Target, a RelE/ParE family toxin of a type II toxin-antitoxin system, from Cyanobacteriota: MPKLNKRAVVIQDLIDIATYISQDNLDAGDRFLYAVEATFQQIAKLPGIGRFSGFTHPRLTQVRQFPVKGFKNYLIYYQVQEDIIDIMHVFQGSQNIPTILQQELKEEDQE

Starting binder, an 81-residue minibinder: MILRLKTRSVVDGREVEVELEGERSPDKNSEDFLKNIKIRVYDADGRLLDEVEYKNLMEALRNSVKYGEAIRELIRRALRQ

Here is the predicted structure of the unmutated complex.
Amino acid sequence: MPKLNKRAVVIQDLIDIATYISQDNLDAGDRFLYAVEATFQQIAKLPGIGRFSGFTHPRLTQVRQFPVKGFKNYLIYYQVQEDIIDIMHVFQGSQNIPTILQQELKEEDQE
Amino acid sequence: MILRLKTRSVVDGREVEVELEGERSPDKNSEDFLKNIKIRVYDADGRLLDEVEYKNLMEALRNSVKYGEAIRELIRRALRQ
């Protein structure tokens, strides 16, 4: 099975979402965190389960998205490279995702 | 290097202090940024109420139900270190 790697920024994403969801219902943030882990395991079992995001930037054409089980507005963005599943972000679908990812690529190149 | 952070919280109407301690890794780009995480909870008198260890940030985050807001705050602060 491919190795699943979670970028450190994903932890920040998960905290932000859990905090936001908990404002409506304290238990909902905790349920979200458990649902995310279950969804990561689904992706590890079947890396092709997420559809391609359709981003046009040349370095983002292989990015896939798949919704968090039970929290359909939150999408896991990932890519598959040989034996590695690279979990890049977890975003609400209304965010400006291509701009965020393109800026991150630019920052990586400058480092 | 050992990172230690503390915050105050209220659980079941009782004021507690929650401490996160962990081994900082030079790899800032993965969930293993902080490892062998210990969560300690103290009462208002400084007595240890609870101590739990998690291997990494994701495990600590997932298992933080009782002290979730405090643990999430401490992890957010650790990520900014």
């Amino acid at each position: 099975m491919p190795k699943l790697n979670k970028r450190a920024v994903v932890i920040q994403d998960l905290i932000d979402i859990a905090t936001y969801i908990s404002q409506d219902n304290l238990d909902a943030g905790d349920r979200f965190l458990y649902a995310v882990e279950a969804t990561f395991q689904q992706i590890a079992k079947l890396p092709g389960i997420g559809r391609f995001s359709g981003f046009t930037h040349p370095r983002l054409t292989q990015v896939r998205q798949f919704p968090v089980k039970g929290f359909k507005n939150y999408l896991i963005y990932y890519q598959v490279q040989e034996d590695i599943i690279d979990i890049m972000h977890v975003f609400q679908g209304s965010q400006n995702i291509p701009t965020i990812l393109q800026q991150e690529l630019k920052e990586e190149d400058q480092e | 290097m050992i990172l230690r952070l503390k915050t105050r919280s209220v659980v079941d109407g009782r004021e507690v202090e929650v401490e996160l301690e962990g081994e900082r890794s030079p790899d800032k780009n993965s969930e293993d940024f902080l490892k062998n995480i210990k969560i300690r909870v103290y009462d208002a008198d400084g007595r240890l109420l609870d101590e739990v260890e998690y291997k990494n940030l994701m495990e600590a985050l997932r298992n933080s139900v009782k002290y979730g807001e405090a643990i999430r705050e401490l992890i957010r602060r650790a990520l900014r270190q």

The binder meets a surface built mostly from two target helices. One helix offers A8, I11, Q12 and I15 along a greasy stripe, with L14 beside it and the acidic D16 further on. The other offers L33, Y34 and E37. A target strand carrying the basic K6 runs along the edge. In the starting design, a binder loop around N29 and E31 pairs with that edge, while M58, L61 and R62 on helix 1 and R72, I75, R76 and L79 on helix 2 cover the helices. E31 forms a salt bridge with K6, R62 with E37, R76 with D16, and R72 with the target's D30.

Every structure and every binding verdict here is computed, not measured in a laboratory. Each mutant is compared with the template, meaning the best design so far, which at first is the starting design.

### L79K

Problem: L79 sits on helix 2. What is the net effect on predicted binding when the template is altered to give the L79K mutant?

Solution: A large net loss is predicted, so the template keeps L79. In the template, L79 rests against the target's I11 and Q12. For K79 the model finds no placement it can trust. A likely reason is that lysine brings a positive charge to a spot where leucine was covering a greasy isoleucine.

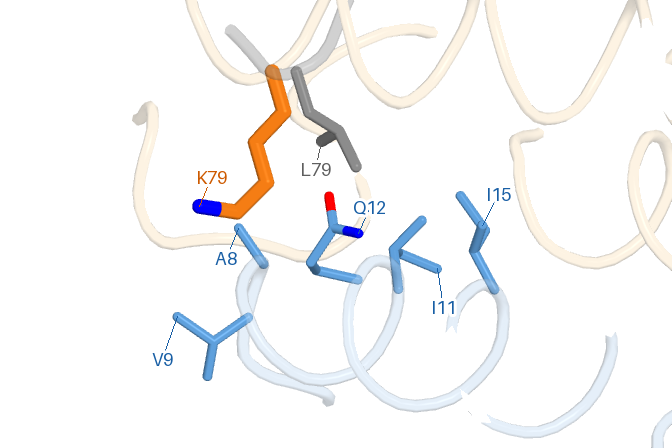
The L79K mutation near the target's A8, I11, Q12 and I15, with the old side chain in gray, the new one in orange and the target's residues in blue. Dashes in these pictures mark polar contacts in a single prediction; the description keeps to bonds found in a majority of the models.

### E31D and M58R

Problem: E31 lies in the edge loop and M58 on helix 1. Is the E31D, M58R mutant predicted to gain or lose affinity for the target?

Solution: It is predicted to lose affinity, by a large margin, and the template stands. E31 had paired with K6 through both backbone and charge, and M58 had covered I11 and L14. Neither new side chain is placed reliably. R58 puts a charge over greasy residues, which may well hurt, but E31D changes at the same time, so the loss can't be assigned to either one.

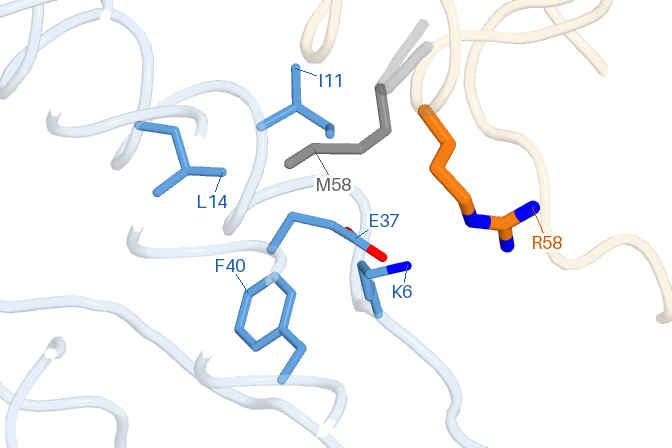
The M58R mutation laid onto the earlier design's pose, near the target's K6, I11, L14, E37 and F40.

### M58L

Problem: Here the helix 1 residue M58 changes alone. Would you expect M58L to destabilise the binder–target complex?

Solution: No, the predicted stability stays about the same, and the template keeps M58. The contacts do shift: M58 touches I11 and L14, whereas L58 is modelled against K6. Methionine and leucine are both greasy and similar in size, which may be why the exchange costs little.

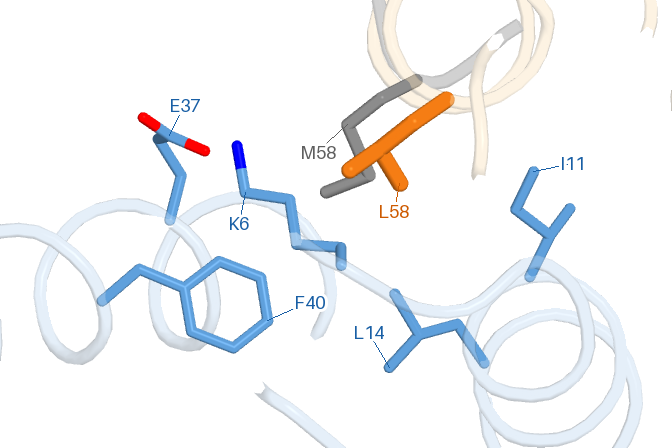
The M58L mutation near the target's K6, I11, L14, E37 and F40.

### M58Q and R80S

Problem: M58 is on helix 1, and R80 is near the end of helix 2. Do M58Q and R80S together leave the binder binding the target better or worse than the template?

Solution: Worse, according to the prediction, by a plain margin, so neither mutation is kept. M58 had lain over I11 and L14, and Q58 has no dependable position there. R80 had no steady contact to lose. The likelier culprit is glutamine, a polar side chain facing a greasy patch, though the pair was never separated.

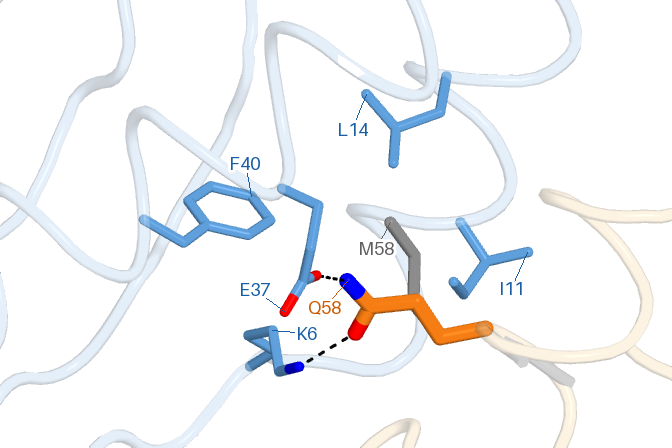
The M58Q mutation near the target's K6, I11, L14, E37 and F40.

### M58F and G68A

Problem: M58 is on helix 1 and G68 on helix 2. Does making M58F and G68A together sacrifice predicted binding strength?

Solution: No, strength is predicted to improve plainly, and this mutant becomes the template. M58 reached I11 and L14; F58 reaches those two and also K6, E37 and F40. A68, like G68 before it, has no steady contact with the target. The larger aromatic ring probably covers more of the surface, but G68A came along with it and its share is unknown.

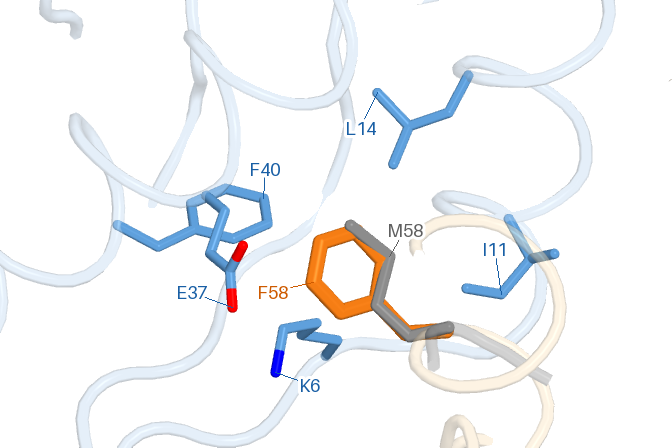
The M58F mutation near the target's K6, I11, L14, E37 and F40.

### R76E and L79F

Problem: Both residues sit on helix 2. What is the net effect on predicted binding when the template takes on R76E and L79F?

Solution: A large net loss is predicted, and the template is unchanged. R76 had formed a salt bridge with the target's D16, and L79 had covered I11 and Q12. Neither replacement is placed with confidence. R76E sets a negative charge where the target already has one, so repulsion is a reasonable inference. The part played by L79F can't be told apart.

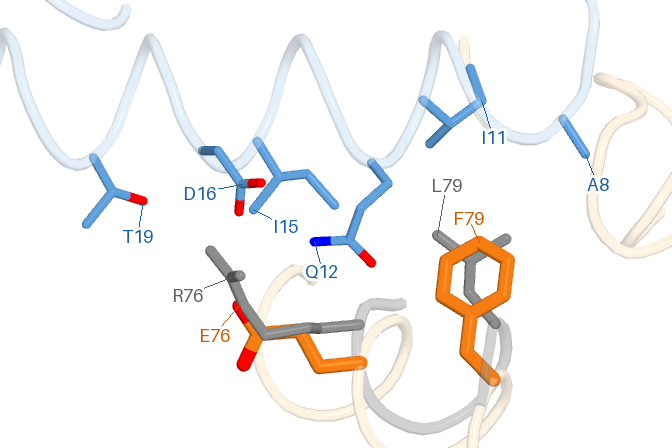
The R76E and L79F mutations laid onto the earlier design's pose, near the target's A8, I11, Q12, I15, D16 and T19.

### L79E

Problem: L79, on helix 2, now changes alone. Is the L79E mutant predicted to gain or lose affinity for the target?

Solution: It is predicted to lose affinity, again by a large margin, so L79 stays. The leucine's contacts with I11 and Q12 have no trustworthy replacement. K79 failed in the same way with the opposite charge, which suggests that charge of either sign is poorly suited to this greasy spot.

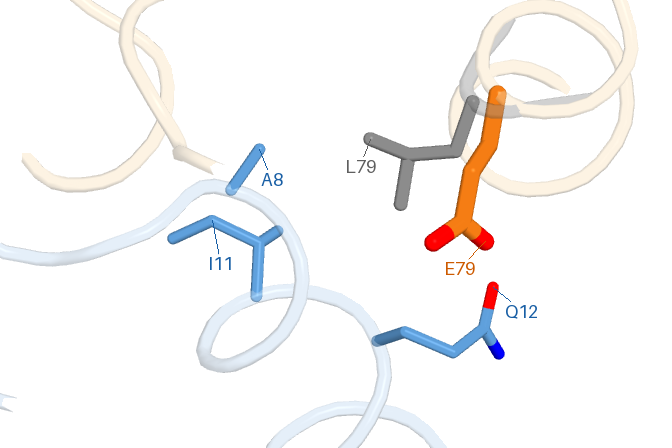
The L79E mutation laid onto the earlier design's pose, near the target's A8, I11 and Q12.

### R62Q and L79V

Problem: R62 is on helix 1 and L79 on helix 2. Would you expect R62Q and L79V together to destabilise the binder–target complex?

Solution: Yes, the complex is predicted to be plainly less stable, and the template stays. R62 had lain along Y34 and E37 and formed a salt bridge with E37; Q62 makes only glancing contact with L33, Y34 and E37. V79 keeps I11 but gives up Q12. Elsewhere, F33 gains A8 and F58 gains V10, while F58 loses E37 and F40, and E31 loses its salt bridge with K6. Losing the arginine's charge probably matters, but the two mutations arrive together.

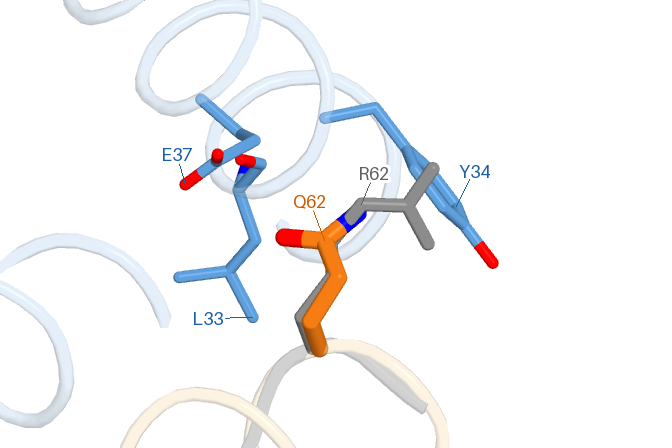
The R62Q mutation near the target's L33, Y34 and E37.

### S30D, L34T, N56D and F58V

Problem: S30, L34 and N56 are loop residues, and F58 is on helix 1. Do these four mutations leave the binder binding better or worse than the template?

Solution: Much worse, according to the prediction, and none is carried forward. S30 had only light contact with N5, K6, R7 and A8, while L34 and N56 had no steady contact. F58 had the most to lose: K6, I11, L14, E37 and F40. None of the four new side chains is placed reliably. Valine is much smaller than phenylalanine and may leave that patch uncovered, but four changes at once prove nothing about any one of them.

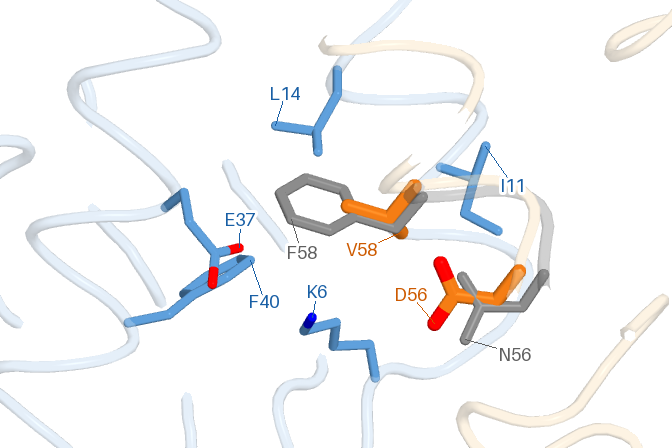
The F58V and N56D mutations near the target's K6, I11, L14, E37 and F40.

### L61F and I75K

Problem: L61 is on helix 1 and I75 on helix 2. Does the L61F, I75K mutant sacrifice predicted binding strength?

Solution: Yes, a great deal of strength is predicted to be lost, and the template remains. L61 had rested against I15 and L33, and I75 against I15 as well. Neither F61 nor K75 has a dependable pose. Lysine's charge beside a greasy isoleucine is a plausible cause, but the bulkier ring at 61 could also contribute.

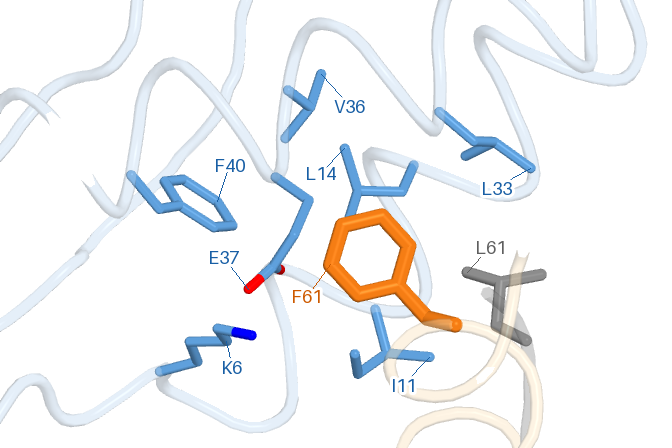
The L61F mutation near the target's K6, I11, L14, L33, V36, E37 and F40.

### L57Y, R72N, I75Y and L79I

Problem: L57 is on helix 1; R72, I75 and L79 are on helix 2. What is the net effect on predicted binding when all four mutations enter the template?

Solution: A large net loss is predicted, and all four are dropped. In the template, L57 touches I11, I75 touches I15, L79 covers I11 and Q12, and R72 forms a salt bridge with the target's D30. None of the replacements is placed with confidence. R72N removes a positive charge that had an acidic partner, which may be part of the cost, but the mutant doesn't show how the blame divides.

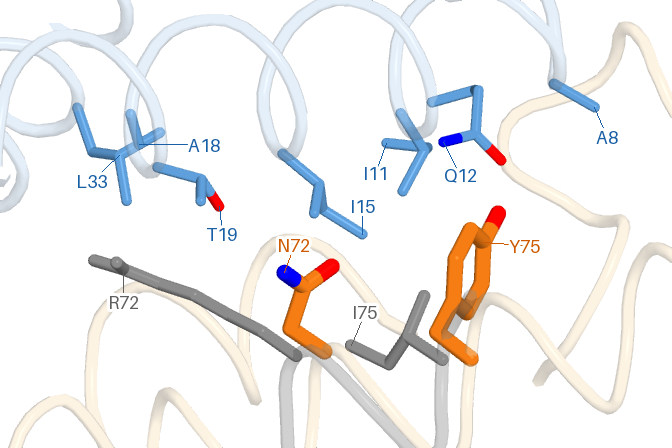
The R72N and I75Y mutations laid onto the earlier design's pose, near the target's A8, I11, Q12, I15, A18, T19 and L33.

### F33D and F58L

Problem: F33 lies in the edge loop and F58 on helix 1. Is the F33D, F58L mutant predicted to gain or lose affinity for the target?

Solution: It is predicted to lose affinity, plainly, so the template keeps both phenylalanines. Position 33 has no steady contact before or after. At 58 the change is marked: F58 touches K6, I11, L14, E37 and F40, while L58 keeps only K6. The smaller side chain probably covers less, though F33D can't be ruled out as a contributor.

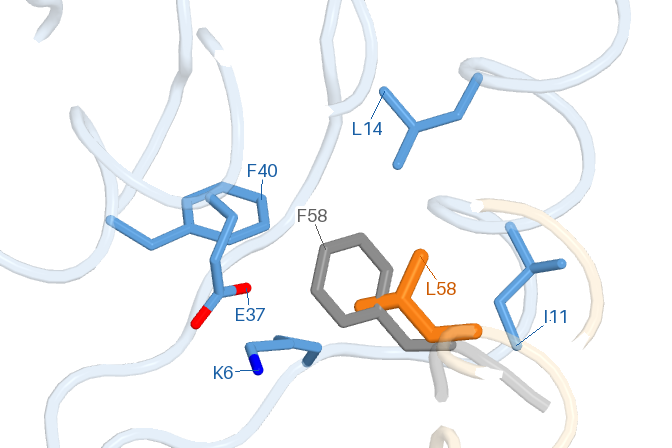
The F58L mutation near the target's K6, I11, L14, E37 and F40.

### R62Q

Problem: R62, on helix 1, changes alone. Would you expect R62Q to destabilise the binder–target complex?

Solution: Yes, the complex is predicted to be far less stable, and R62 stays. The arginine's contacts with Y34 and E37, including the salt bridge with E37, give way to a glutamine with no reliable pose. Glutamine is uncharged and can't replace that salt bridge, which is the likely reason. The contacts don't explain why this single mutant fares worse than the one that also carried L79V.

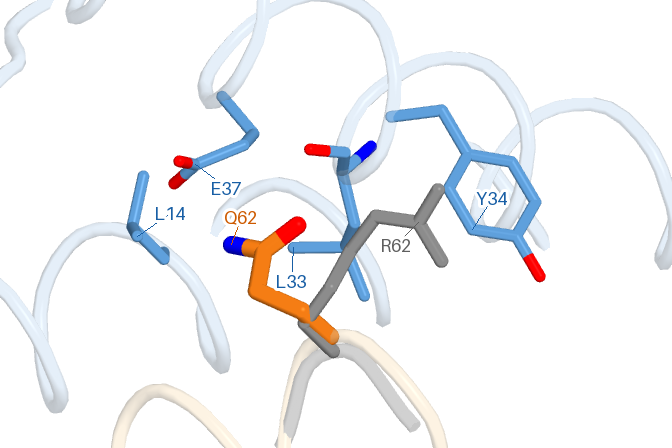
The R62Q mutation near the target's L14, L33, Y34 and E37.

### S25T and N63D

Problem: S25 is a loop residue and N63 is on helix 1. Do S25T and N63D together leave the binder binding the target better or worse than the template?

Solution: Better, by a plain predicted margin, and this mutant becomes the template. Position 25 has no steady contact before or after. N63 had none either, but D63 forms a hydrogen bond with Y34. Elsewhere, F33 now meets A8, R72 meets A18, and R76 gains a hydrogen bond with T19. The new bond at 63 is a likely contributor, though S25T wasn't tested apart from it.

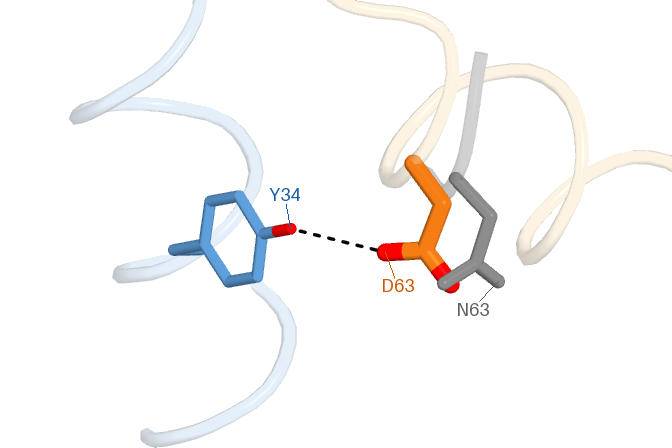
The N63D mutation near the target's Y34.

### F58L

Problem: F58, on helix 1, now changes alone in the new template. Does F58L sacrifice predicted binding strength?

Solution: Yes, strength is predicted to drop plainly, and F58 is kept. F58 touches K6, L14, V36, E37 and F40. L58 holds K6 and F40 and picks up I11, but loses L14, V36 and E37. R76 also loses its hydrogen bond with T19. With nothing else altered, the result supports the inference that the larger aromatic side chain suits this patch better than leucine.

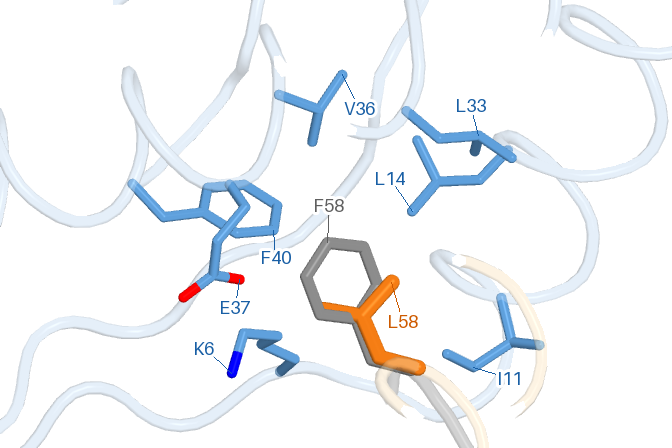
The F58L mutation near the target's K6, I11, L14, L33, V36, E37 and F40.

### E23R

Problem: E23 sits on a binder strand. What is the net effect on predicted binding when the template is altered to give the E23R mutant?

Solution: A plain net gain is predicted, and R23 joins the template. Neither E23 nor R23 has a steady contact with the target, and no other contact is seen to change. The contacts therefore don't explain the gain.

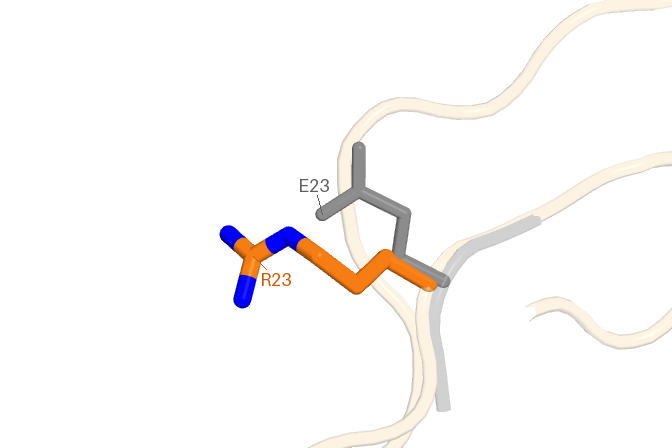
The E23R mutation, with no target residue close enough to be drawn.

### D27N, S30D, Y54K and K55D

Problem: D27, S30 and K55 are in loops, and Y54 is on a strand. Is the mutant carrying all four mutations predicted to gain or lose affinity for the target?

Solution: It is predicted to gain affinity, plainly, and becomes the template. Positions 27, 54 and 55 have no steady contact before or after. S30 had only brushed the edge strand; D30 pairs with K6 backbone to backbone and lies against K6 and I11. The loop's pairing is reshuffled around it. K28 gains a backbone pairing with A8 and a salt bridge with E111, while N29 loses its backbone bond to A8, and E31 loses its backbone pairing and packing with K6. An acidic residue beside the basic K6 is a sensible match, but the four changes were never separated.

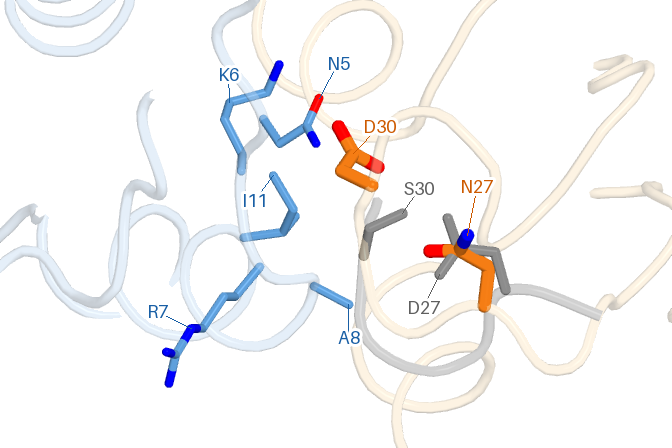
The S30D and D27N mutations near the target's N5, K6, R7, A8 and I11.

### R14D, N29D, F33Y and F58R

Problem: R14 is on a strand, N29 and F33 are in the edge loop, and F58 is on helix 1. Would you expect these four mutations to destabilise the binder–target complex?

Solution: Yes, the complex is predicted to be far less stable, and the template stands. R58 forms a salt bridge with E37 and still touches K6, I11 and L14, but it loses V36 and F40 and brings its positive charge close to K6. That like-charge clash is a probable cost. D29 has only loose contact with the edge strand, Y33 keeps A8, and position 14 touches nothing. Nearby, L61 loses L14, R62 loses its packing on E37, and the binder's D63 ends up close to the target's D30, another like-charge pair. The individual shares are unknown.

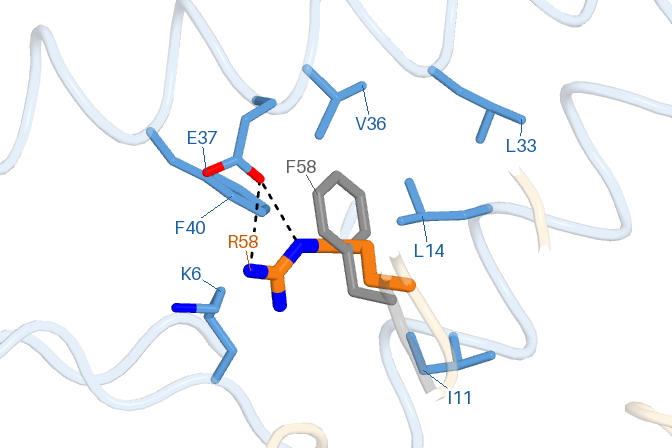
The F58R mutation near the target's K6, I11, L14, L33, V36, E37 and F40.

### L61N

Problem: L61, in the middle of helix 1, changes alone. Does L61N leave the binder binding the target better or worse than the template?

Solution: Much worse, according to the prediction, so L61 stays. The leucine rests against L14, I15 and L33, and N61 has no reliable pose. Asparagine is polar and these three neighbours are greasy, which probably accounts for the loss.

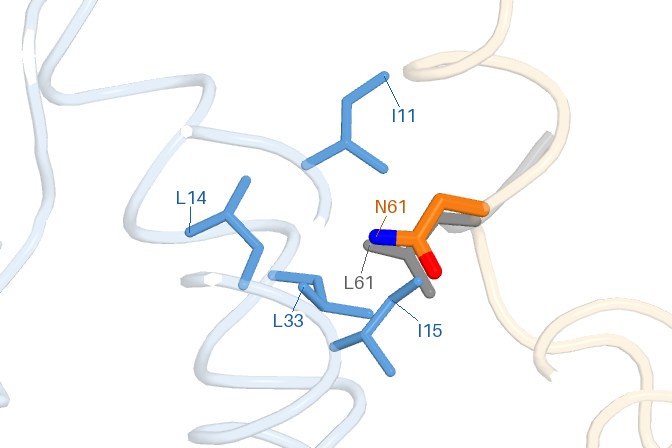
The L61N mutation near the target's I11, L14, I15 and L33.

### The best design

The last template is the best design overall. It carries E23R, S25T, D27N, S30D, Y54K, K55D, M58F, N63D and G68A, and is predicted to bind far better than the starting design, through a confidently modelled interface.

Final binder: MILRLKTRSVVDGREVEVELEGRRTPNKNDEDFLKNIKIRVYDADGRLLDEVEKDNLFEALRDSVKYAEAIRELIRRALRQ

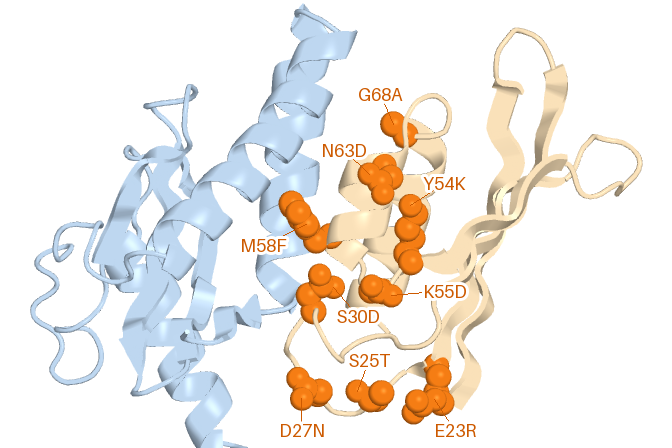
The whole final complex, with the target in pale blue, the binder in pale orange, and the side chains that differ from the start as orange spheres.

### What this target wants from a binder

The predictions favor a greasy core with charges placed around it. At 58, they favor phenylalanine, which spans K6, I11, L14, V36, E37 and F40. Leucine alone is predicted to be weaker there, and the mutants with glutamine, valine or arginine also fell, though always in company. Leucine is favored at 61, against L14, I15 and L33, where asparagine alone costs a great deal. It is favored at 79 too, over A8, I11 and Q12, where lysine and glutamate each fail alone. Isoleucine at 75 looks worth keeping against I15, but its replacements were only tested in groups.

Around that core, the predictions favor charges that oppose the target's. R62 answers E37, and losing it alone is costly. R76 answers D16, with less certainty because R76E came with L79F. In the edge loop, E31 and D30 suit the basic K6, while K28 reaches E111. D63 offers Y34 a hydrogen bond. The loop changes and N63D each arrived with other mutations, so their separate worth is still open.

The things to avoid are charged or polar side chains over the greasy stripe, and like charges facing each other across the interface. Contacts don't tell the whole story, however: R23 touches nothing on the target, yet its mutant is predicted to bind better.